# A Tyrosine on a Helix: Nanobody Recognition of an SRPBCC Domain

An exposed tyrosine on a helix is the landmark of this site, touched by five residues of the starting binder. The target is an SRPBCC domain-containing protein from a Saprospiraceae bacterium; the binder is a nanobody. Everything here, structures and binding effects alike, is inferred by computation, not observed.

Target sequence: MIRIEKQFQAPITKVWDAISNKDTMKKWYFDIPDFELQVGHEFNFLAGPPDGKEWHHRCVIRKLVPEKILSHSWTYPGYEGETLVTWELIKVSDEVTQVNFCQEFIVPFPEEVDELHQENFQEGWTYIINIGLKEFLENE

Starting binder sequence: QVQLVESGGGLVQAGGSLRLSCAASGFRVEYLNMAWYRQAPGKEREWVAAISGEDGSTKYADSVKGRFTISRDNAKNTVYLQMNSLKPEDTAVYYCYVRFFYGYWGQGTQVTVSA

Computed backbone of the complex, before any changes:
């Protein structure tokens, strides 16, 4: 299980928009053109190195409480594994929001696939939340 | 998007030195683990050196310890490999690598060490 907690100098509405709006997500996160904010909606995207393997991500929204919780699966078609990503937002004040991020590995990814090792996700999520999202929210 | 561009390779005589550069974009080099690998003709790619994104600590393969130094310049967003006391067996294509969800490789830069 991966857990990341971070407070941001941003109102909760801005933080929610950053994780729930595909046009905003494109600016700091992934480009997910078929994203729609609806429980049961499946979204798919390709990401990865330009000269290497592009990874097909398949995600299904499981829980949605506006400005509080967004939870969706995170899987790769053609590979074993079942994971759940949860974004929890907590209003600390009008100008400060805490994000509690979690990825649960309900069925782990195949051990023989080096790219899908849990430490890669831990390091990647840590960077994009603690550095990428912070820079986006606090410098725009 | 993450991109790595190596430079600084070339032909050098045994005992000489070269400094390789890896210019990064799409992320800040001080926050992720970065490494150099090399691949000689007909051989598998092998790890050479690494620098930690957490504390800047460095690690080296036994074959290069005391001769190679990995470093970074955060202002230029660039990682370096200083290669001293070069030997013919150091001849290889050198690759910069970052782990950011998935492995990202540069295109490589050729180092050739002549006797």
């Amino acid at each position: 299980m991966i857990r990341i907690e971070k407070q941001f100098q941003a109102p909760i509405t801005k933080v929610w928009d950053a994780i729930s709006n595909k046009d905003t997500m494109k600016k700091w996160y992934f480009d997910i053109p078929d994203f729609e904010l609806q429980v049961g909606h499946e979204f798919n995207f390709l990401a990865g190195p330009p000269d290497g393997k592009e990874w097909h991500h398949r995600c299904v929204i499981r829980k949605l409480v506006p400005e509080k919780i967004l939870s969706h699966s995170w899987t790769y078609p053609g590979y074993e594994g079942e994971t759940l990503v949860t974004w929890e937002l907590i209003k600390v004040s009008d100008e400060v929001t805490q994000v509690n991020f979690c990825q649960e590995f309900i069925v782990p990814f195949p051990e023989e696939v080096d790219e899908l090792h849990q430490e890669n996700f831990q390091e990647g999520w840590t960077y994009i939340i603690n550095i990428g999202l912070k820079e986006f929210l606090e410098n725009e | 998007q993450v991109q790595l561009v190596e430079s600084g390779g070339g032909l050098v005589q045994a005992g000489g030195s070269l400094r390789l550069s890896c210019a990064a974009s799409g992320f800040r080099v001080e926050y992720l683990n970065m490494a150099w690998y090399r691949q000689a003709p007909g051989k598998e790619r092998e790890w050479v050196a690494a620098i930690s994104g957490e504390d800047g600590s460095t690690k080296y393969a036994d074959s290069v310890k005391g001769r190679f130094t990995i470093s970074r310049d955060n202002a230029k967003n660039t990682v370096y490999l200083q290669m001293n006391s070069l030997k013919p067996e150091d001849t290889a294509v050198y690759y910069c690598y970052v782990r950011f969800f998935y492995g990202y490789w540069g295109q490589g830069t050729q180092v050739t060490v002549s006797a």

Residues are numbered sequentially along each chain. The landmark is the target's Tyr127. The binder's first loop, CDR1, reaches it with Phe27, Arg28, Tyr31 and Leu32, and its third loop, CDR3, with Phe100. Farther along CDR3, Phe101 sits among Phe121, Gly124, Trp125 and Ile128 of the target, while Tyr102 and Tyr104 reach a second surface formed by Gly48, Pro49, Pro50, Trp55 and His57.

## 1. F100G

The first variant replaces a CDR3 phenylalanine with glycine, and predicted affinity decreases sharply. Phe100 packs against the target's Gly124, Tyr127 and Ile128. With glycine, the model finds no credible placement for the binder. Glycine has no side chain to fill this nonpolar spot, which probably explains the loss. The starting design remains the best design so far.

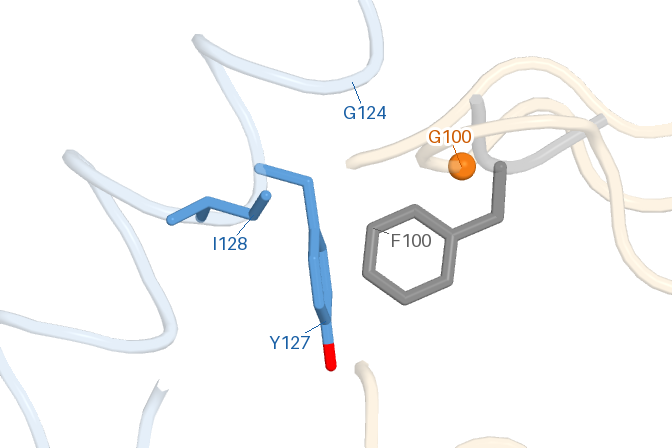
F100G beside target residues Gly124, Tyr127 and Ile128, with the old side chain gray, the new one orange and the target blue. Here and below, any dashes link polar atoms that lie close in one sampled model; the description keeps to bonds found in a majority of the models.

## 2. Y102K

At the next position but one in CDR3, lysine replaces tyrosine; the swap is computed to be strongly unfavorable and is dropped. Tyr102 packs on the target's Gly48, Trp55 and His57 and hydrogen-bonds to His57 and Tyr76. The lysine variant yields no trustworthy complex. A likely reason is that a flexible, charged chain is a poor substitute for a flat aromatic ring here.

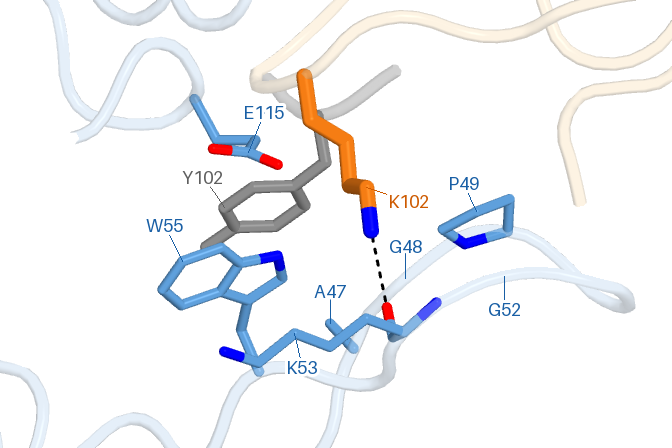
Y102K beside target residues including Gly48, Pro49, Trp55 and Glu115.

## 3. G103D

This variant puts aspartate in place of a CDR3 glycine, and predicted affinity increases. The swap is carried forward. Gly103 makes only marginal contact with the target's Pro49, and Asp103 lies near Glu115, a like charge that should not help. Elsewhere, the binder's Arg99 gains a salt bridge with Asp114, and Tyr102 now packs on Ala47. These gains may contribute, but the direct contacts of Asp103 do not explain the improvement.

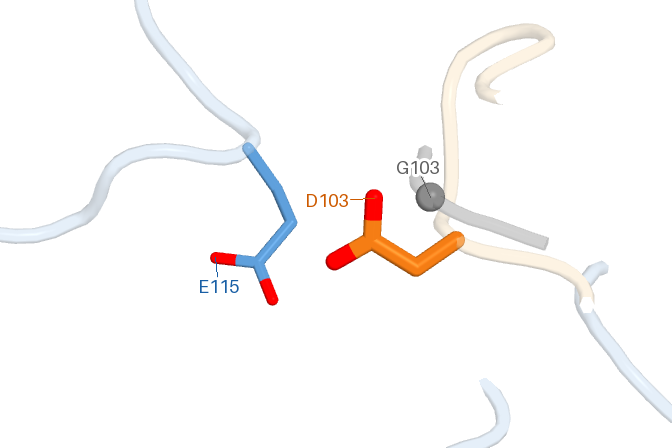
G103D beside target residue Glu115.

## 4. R28T

Threonine for arginine in CDR1 is predicted to be harmful, so Arg28 stays. In the best design so far, Arg28 forms a salt bridge with the target's Glu135, and its backbone hydrogen-bonds to Tyr127. Thr28 keeps the backbone bond but loses the salt bridge. Losing that charge pairing is the probable cause.

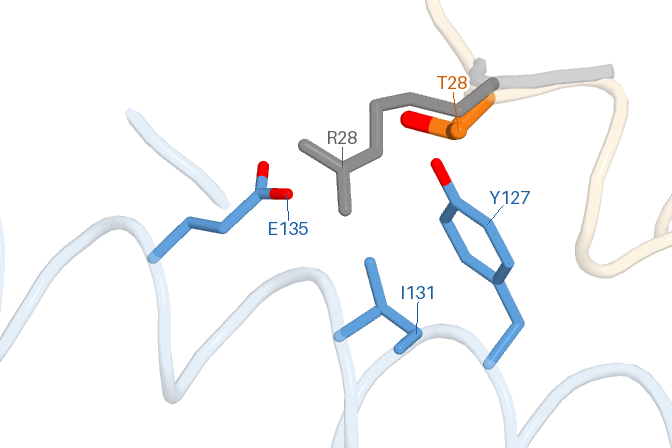
R28T beside target residues Tyr127, Ile131 and Glu135.

## 5. F100L

Position 100 returns, this time with leucine for phenylalanine, and the calculation favors the swap, which joins the best design so far. Leu100 still packs on the target's Tyr127 and Ile128 but gives up Gly124. Leucine keeps the nonpolar character that glycine lacks, yet the contact list gives no clear reason why it should surpass phenylalanine.

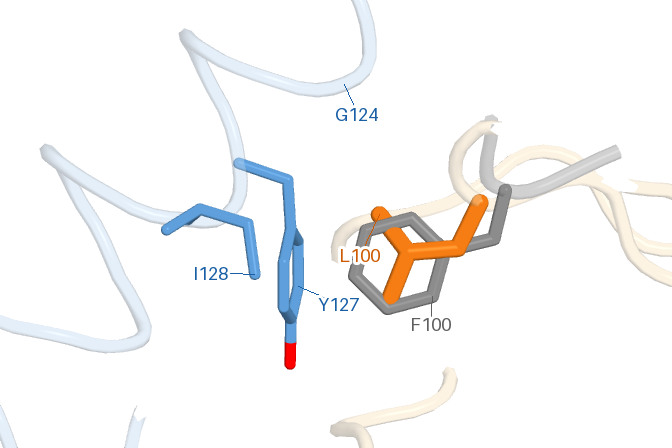
F100L beside target residues Gly124, Tyr127 and Ile128.

## 6. R28H

Histidine in place of Arg28 is predicted to be harmless: the variant comes out about level with the best design so far, and arginine is retained. The backbone hydrogen bond to the target's Tyr127 persists. His28 exchanges the salt bridge with Glu135 for a hydrogen bond and packing against the same residue. Keeping a polar link to Glu135, which threonine does not, may be what preserves the predicted binding.

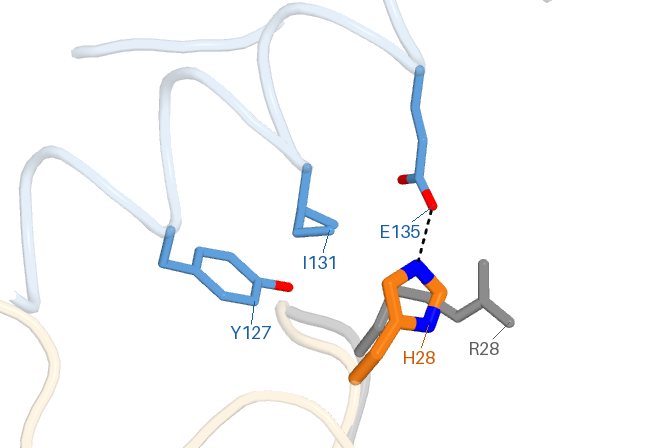
R28H beside target residues Tyr127, Ile131 and Glu135.

## 7. Y31L

Leucine replaces a CDR1 tyrosine here, and predicted affinity decreases; Tyr31 is kept. Both side chains pack on the target's Tyr127 and Ile131, so the list of direct partners is unchanged. What differs is the aromatic ring, whose loss may weaken the packing. The binder's Leu100 also loses its contact with Ile128.

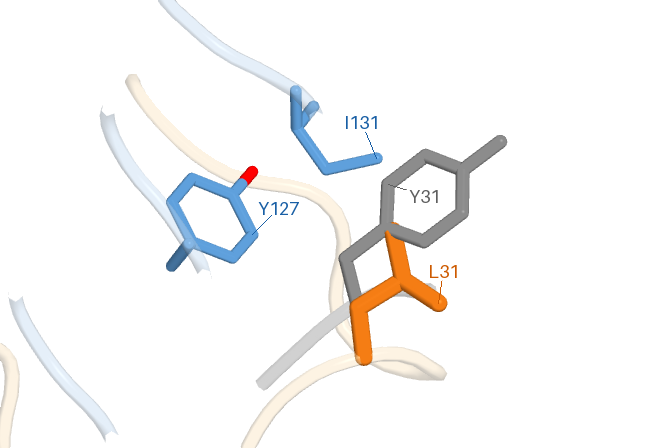
Y31L beside target residues Tyr127 and Ile131.

## 8. Y31V

With valine at the same position, the swap is again disfavored by the calculation and goes no further. Val31 still packs on the target's Tyr127 but no longer on Ile131, and Leu100 again loses Ile128. Valine is smaller than tyrosine and not aromatic, so a thinner contact is the likely explanation.

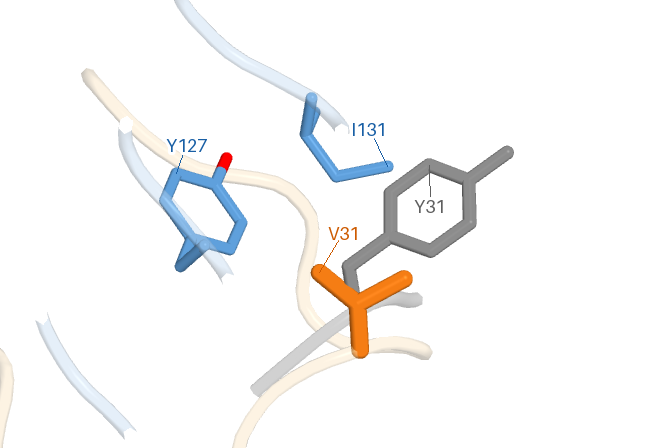
Y31V beside target residues Tyr127 and Ile131.

## 9. F101M

Methionine for phenylalanine at the center of CDR3 is computed to be unfavorable, and Phe101 remains. Phe101 packs on the target's Phe30, Phe121, Gly124, Trp125 and Ile128, and its backbone hydrogen-bonds to Asn120. Met101 keeps all of this except Phe30, while Leu100 loses Ile128. Methionine is nonpolar too, so the missing aromatic ring is a plausible cause.

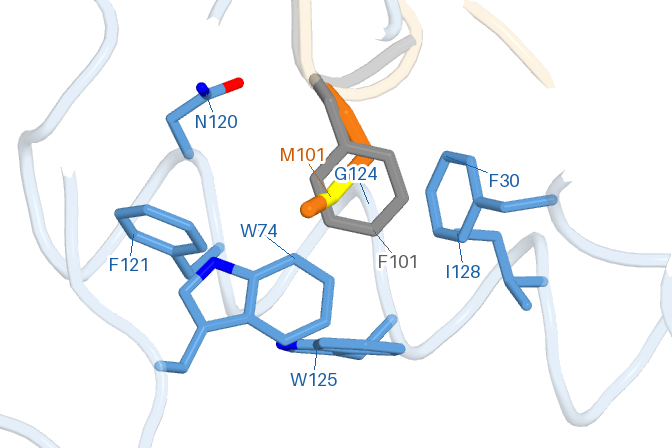
F101M beside target residues including Phe30, Asn120, Phe121 and Trp125.

## 10. Y102F

This variant removes only the hydroxyl of Tyr102, and the change is predicted to be helpful; Phe102 enters the best design so far. The hydrogen bonds to the target's His57 and Tyr76 disappear. Packing on Ala47, Gly48, Trp55 and His57 remains, and Pro49 is added. Elsewhere, Leu100 loses Ile128 and Tyr104 loses Gly48. The inference is that this largely nonpolar surface rewards the ring more than the hydroxyl, in keeping with the poor result for lysine.

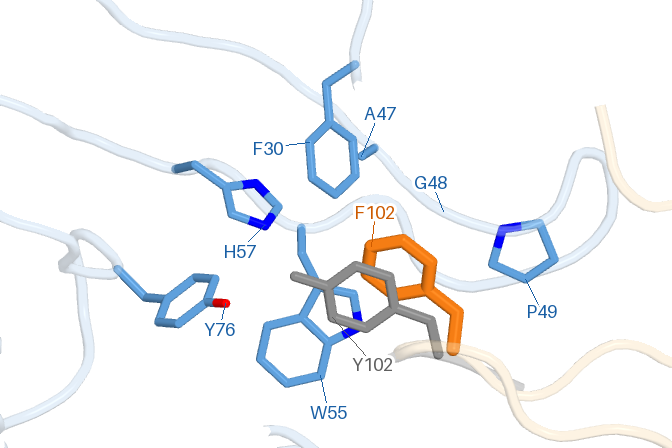
Y102F beside target residues including Ala47, Pro49, Trp55, His57 and Tyr76.

## 11. Y104S

Near the end of CDR3, serine takes the place of tyrosine. Predicted affinity decreases, and Tyr104 is restored. Tyr104 packs on the target's Pro49, whereas Ser104 has only slight contact with it. Leu100 regains Gly124, without making up the difference. Serine is probably too small to cover the proline.

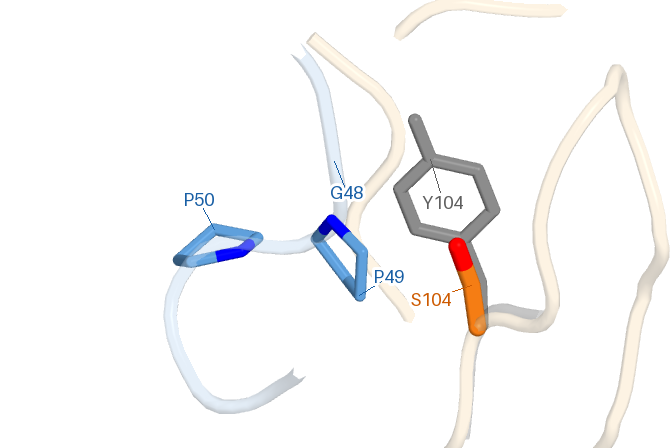
Y104S beside target residues Gly48, Pro49 and Pro50.

## 12. F101Y

Tyrosine at position 101 adds a single hydroxyl to Phe101, and the swap is predicted to be severely harmful. It is not kept. Phe101's packing and backbone bond to the target's Asn120 have no reliable counterpart, because the modelled complex loses its definition. The ring is still present, so the added polar group may be what this enclosed, nonpolar setting does not accept.

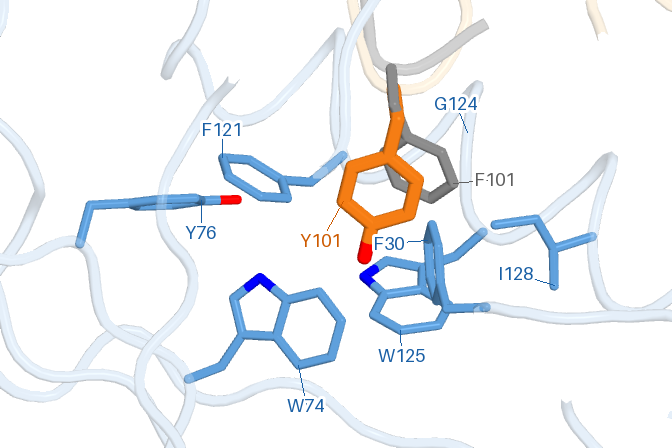
F101Y beside target residues including Phe30, Phe121, Trp125 and Ile128.

## 13. R99P

Proline for arginine at the start of the CDR3 contact region is strongly disfavored by the calculation, and Arg99 stays. Arg99 forms a salt bridge with the target's Asp114 and packs on Asn120. The proline variant has no dependable pose. Proline carries no charge to pair with Asp114, which likely matters.

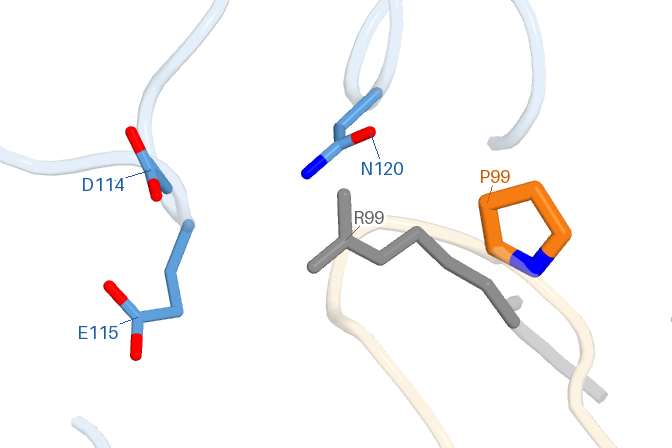
R99P beside target residues Asp114, Glu115 and Asn120.

## 14. F101R

Arginine at position 101 brings a steep drop in predicted affinity, and the swap is discarded. Phe101 is surrounded mainly by the target's Phe30, Phe121, Trp125 and Ile128. The model cannot place the arginine variant with confidence. A positive charge is probably ill suited to such nonpolar company.

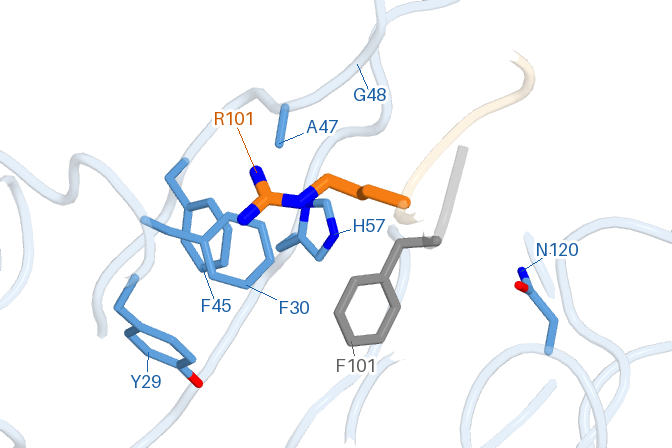
F101R, with the variant laid onto the earlier design's pose, beside target residues including Phe30, Ala47, His57 and Asn120.

## 15. R99Y

Tyrosine for Arg99 is computed to be highly unfavorable, so arginine is again retained. The salt bridge with the target's Asp114 and the packing on Asn120 are not replaced by any well-defined interaction. Tyrosine is large but uncharged, which suggests that bulk alone does not suffice here.

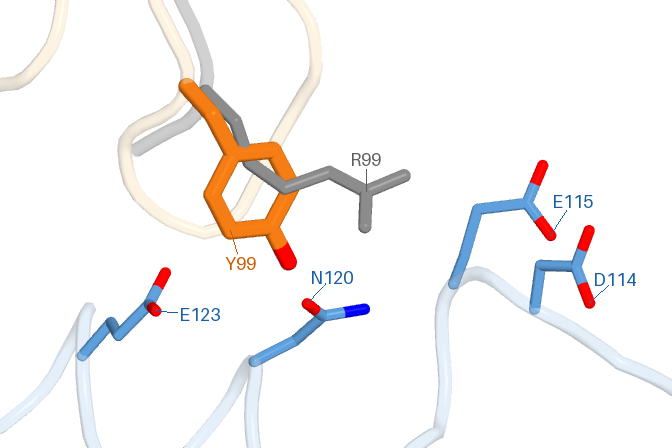
R99Y beside target residues Asp114, Glu115, Asn120 and Glu123.

## 16. F101Q

Glutamine at position 101 is predicted to be very harmful, and Phe101 remains in place. As with tyrosine and arginine, no convincing complex emerges. Glutamine is polar and lacks a ring, a poor match, it seems, for the target's Phe121, Trp125 and Ile128.

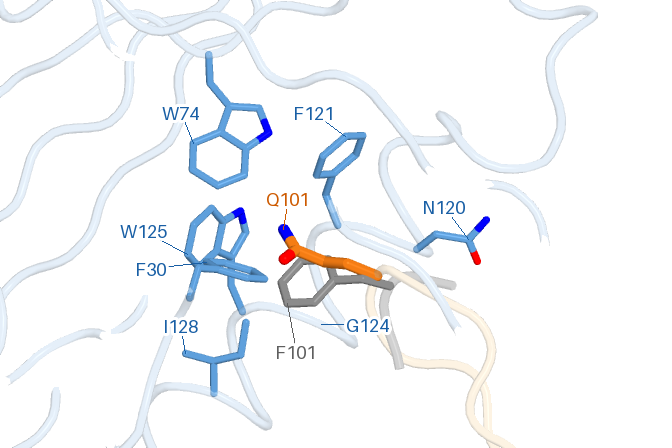
F101Q beside target residues including Asn120, Phe121, Trp125 and Ile128.

## 17. F27P

Proline replaces a CDR1 phenylalanine, and predicted affinity falls far below that of the best design so far; Phe27 is kept. Phe27 packs on the target's Tyr127. Pro27 instead makes a backbone hydrogen bond to Tyr127 and packs on Glu135. Loss of the aromatic side chain is a reasonable explanation, though the new contacts alone do not account for so large a fall.

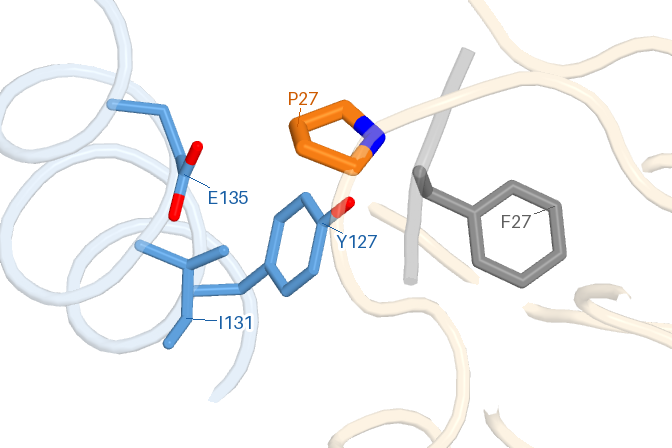
F27P, with the old binder laid onto the new pose, beside target residues Tyr127, Ile131 and Glu135.

## 18. L32K

Lysine for leucine in CDR1 is heavily disfavored by the calculation and is not adopted. Leu32 packs on the target's Tyr127; the lysine variant gives no pose worth trusting. Exchanging a nonpolar side chain for a charged one probably removes what this contact depends on.

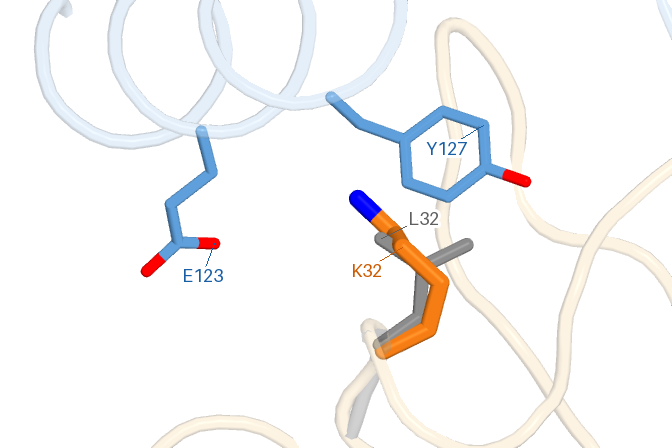
L32K, with the variant laid onto the earlier design's pose, beside target residues Glu123 and Tyr127.

## The final design

The overall best design is the one reached with Y102F. It carries G103D, F100L and Y102F, and its predicted affinity is far above that of the starting binder.

Final binder sequence: QVQLVESGGGLVQAGGSLRLSCAASGFRVEYLNMAWYRQAPGKEREWVAAISGEDGSTKYADSVKGRFTISRDNAKNTVYLQMNSLKPEDTAVYYCYVRLFFDYWGQGTQVTVSA

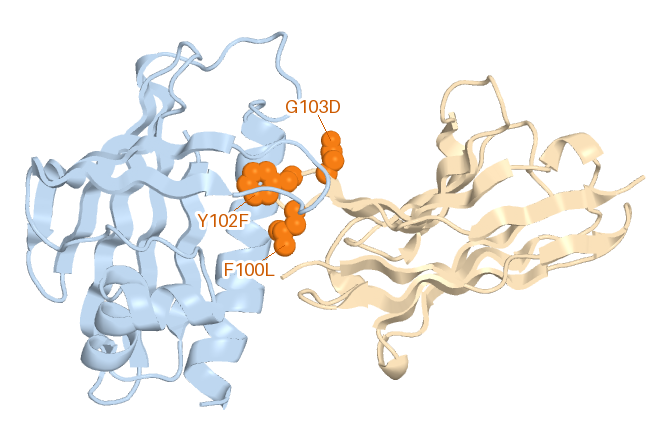
The whole final complex, with the target pale blue, the binder pale orange and the side chains that differ from the start as orange spheres.

## What this target wants from a binder

The predictions favor a nonpolar, largely aromatic binder surface, framed by positive charge. Around the target's Tyr127, they favor Phe27 over proline, Tyr31 over leucine or valine, and Leu32 over lysine. Position 100 needs a nonpolar side chain, with leucine preferred to phenylalanine and glycine to be avoided.

Position 101 is the most exacting: phenylalanine outperforms methionine, tyrosine, arginine and glutamine. At 102, an aromatic ring without a hydroxyl is favored and lysine is not. Tyr104 is preferred to serine against Pro49.

At the charged edge, Arg99 suits Asp114 better than proline or tyrosine does, while position 28 accepts arginine or histidine, both able to engage Glu135, but not threonine. Asp103 is favored over glycine for reasons the contacts leave open, so it is a weak basis for a general rule.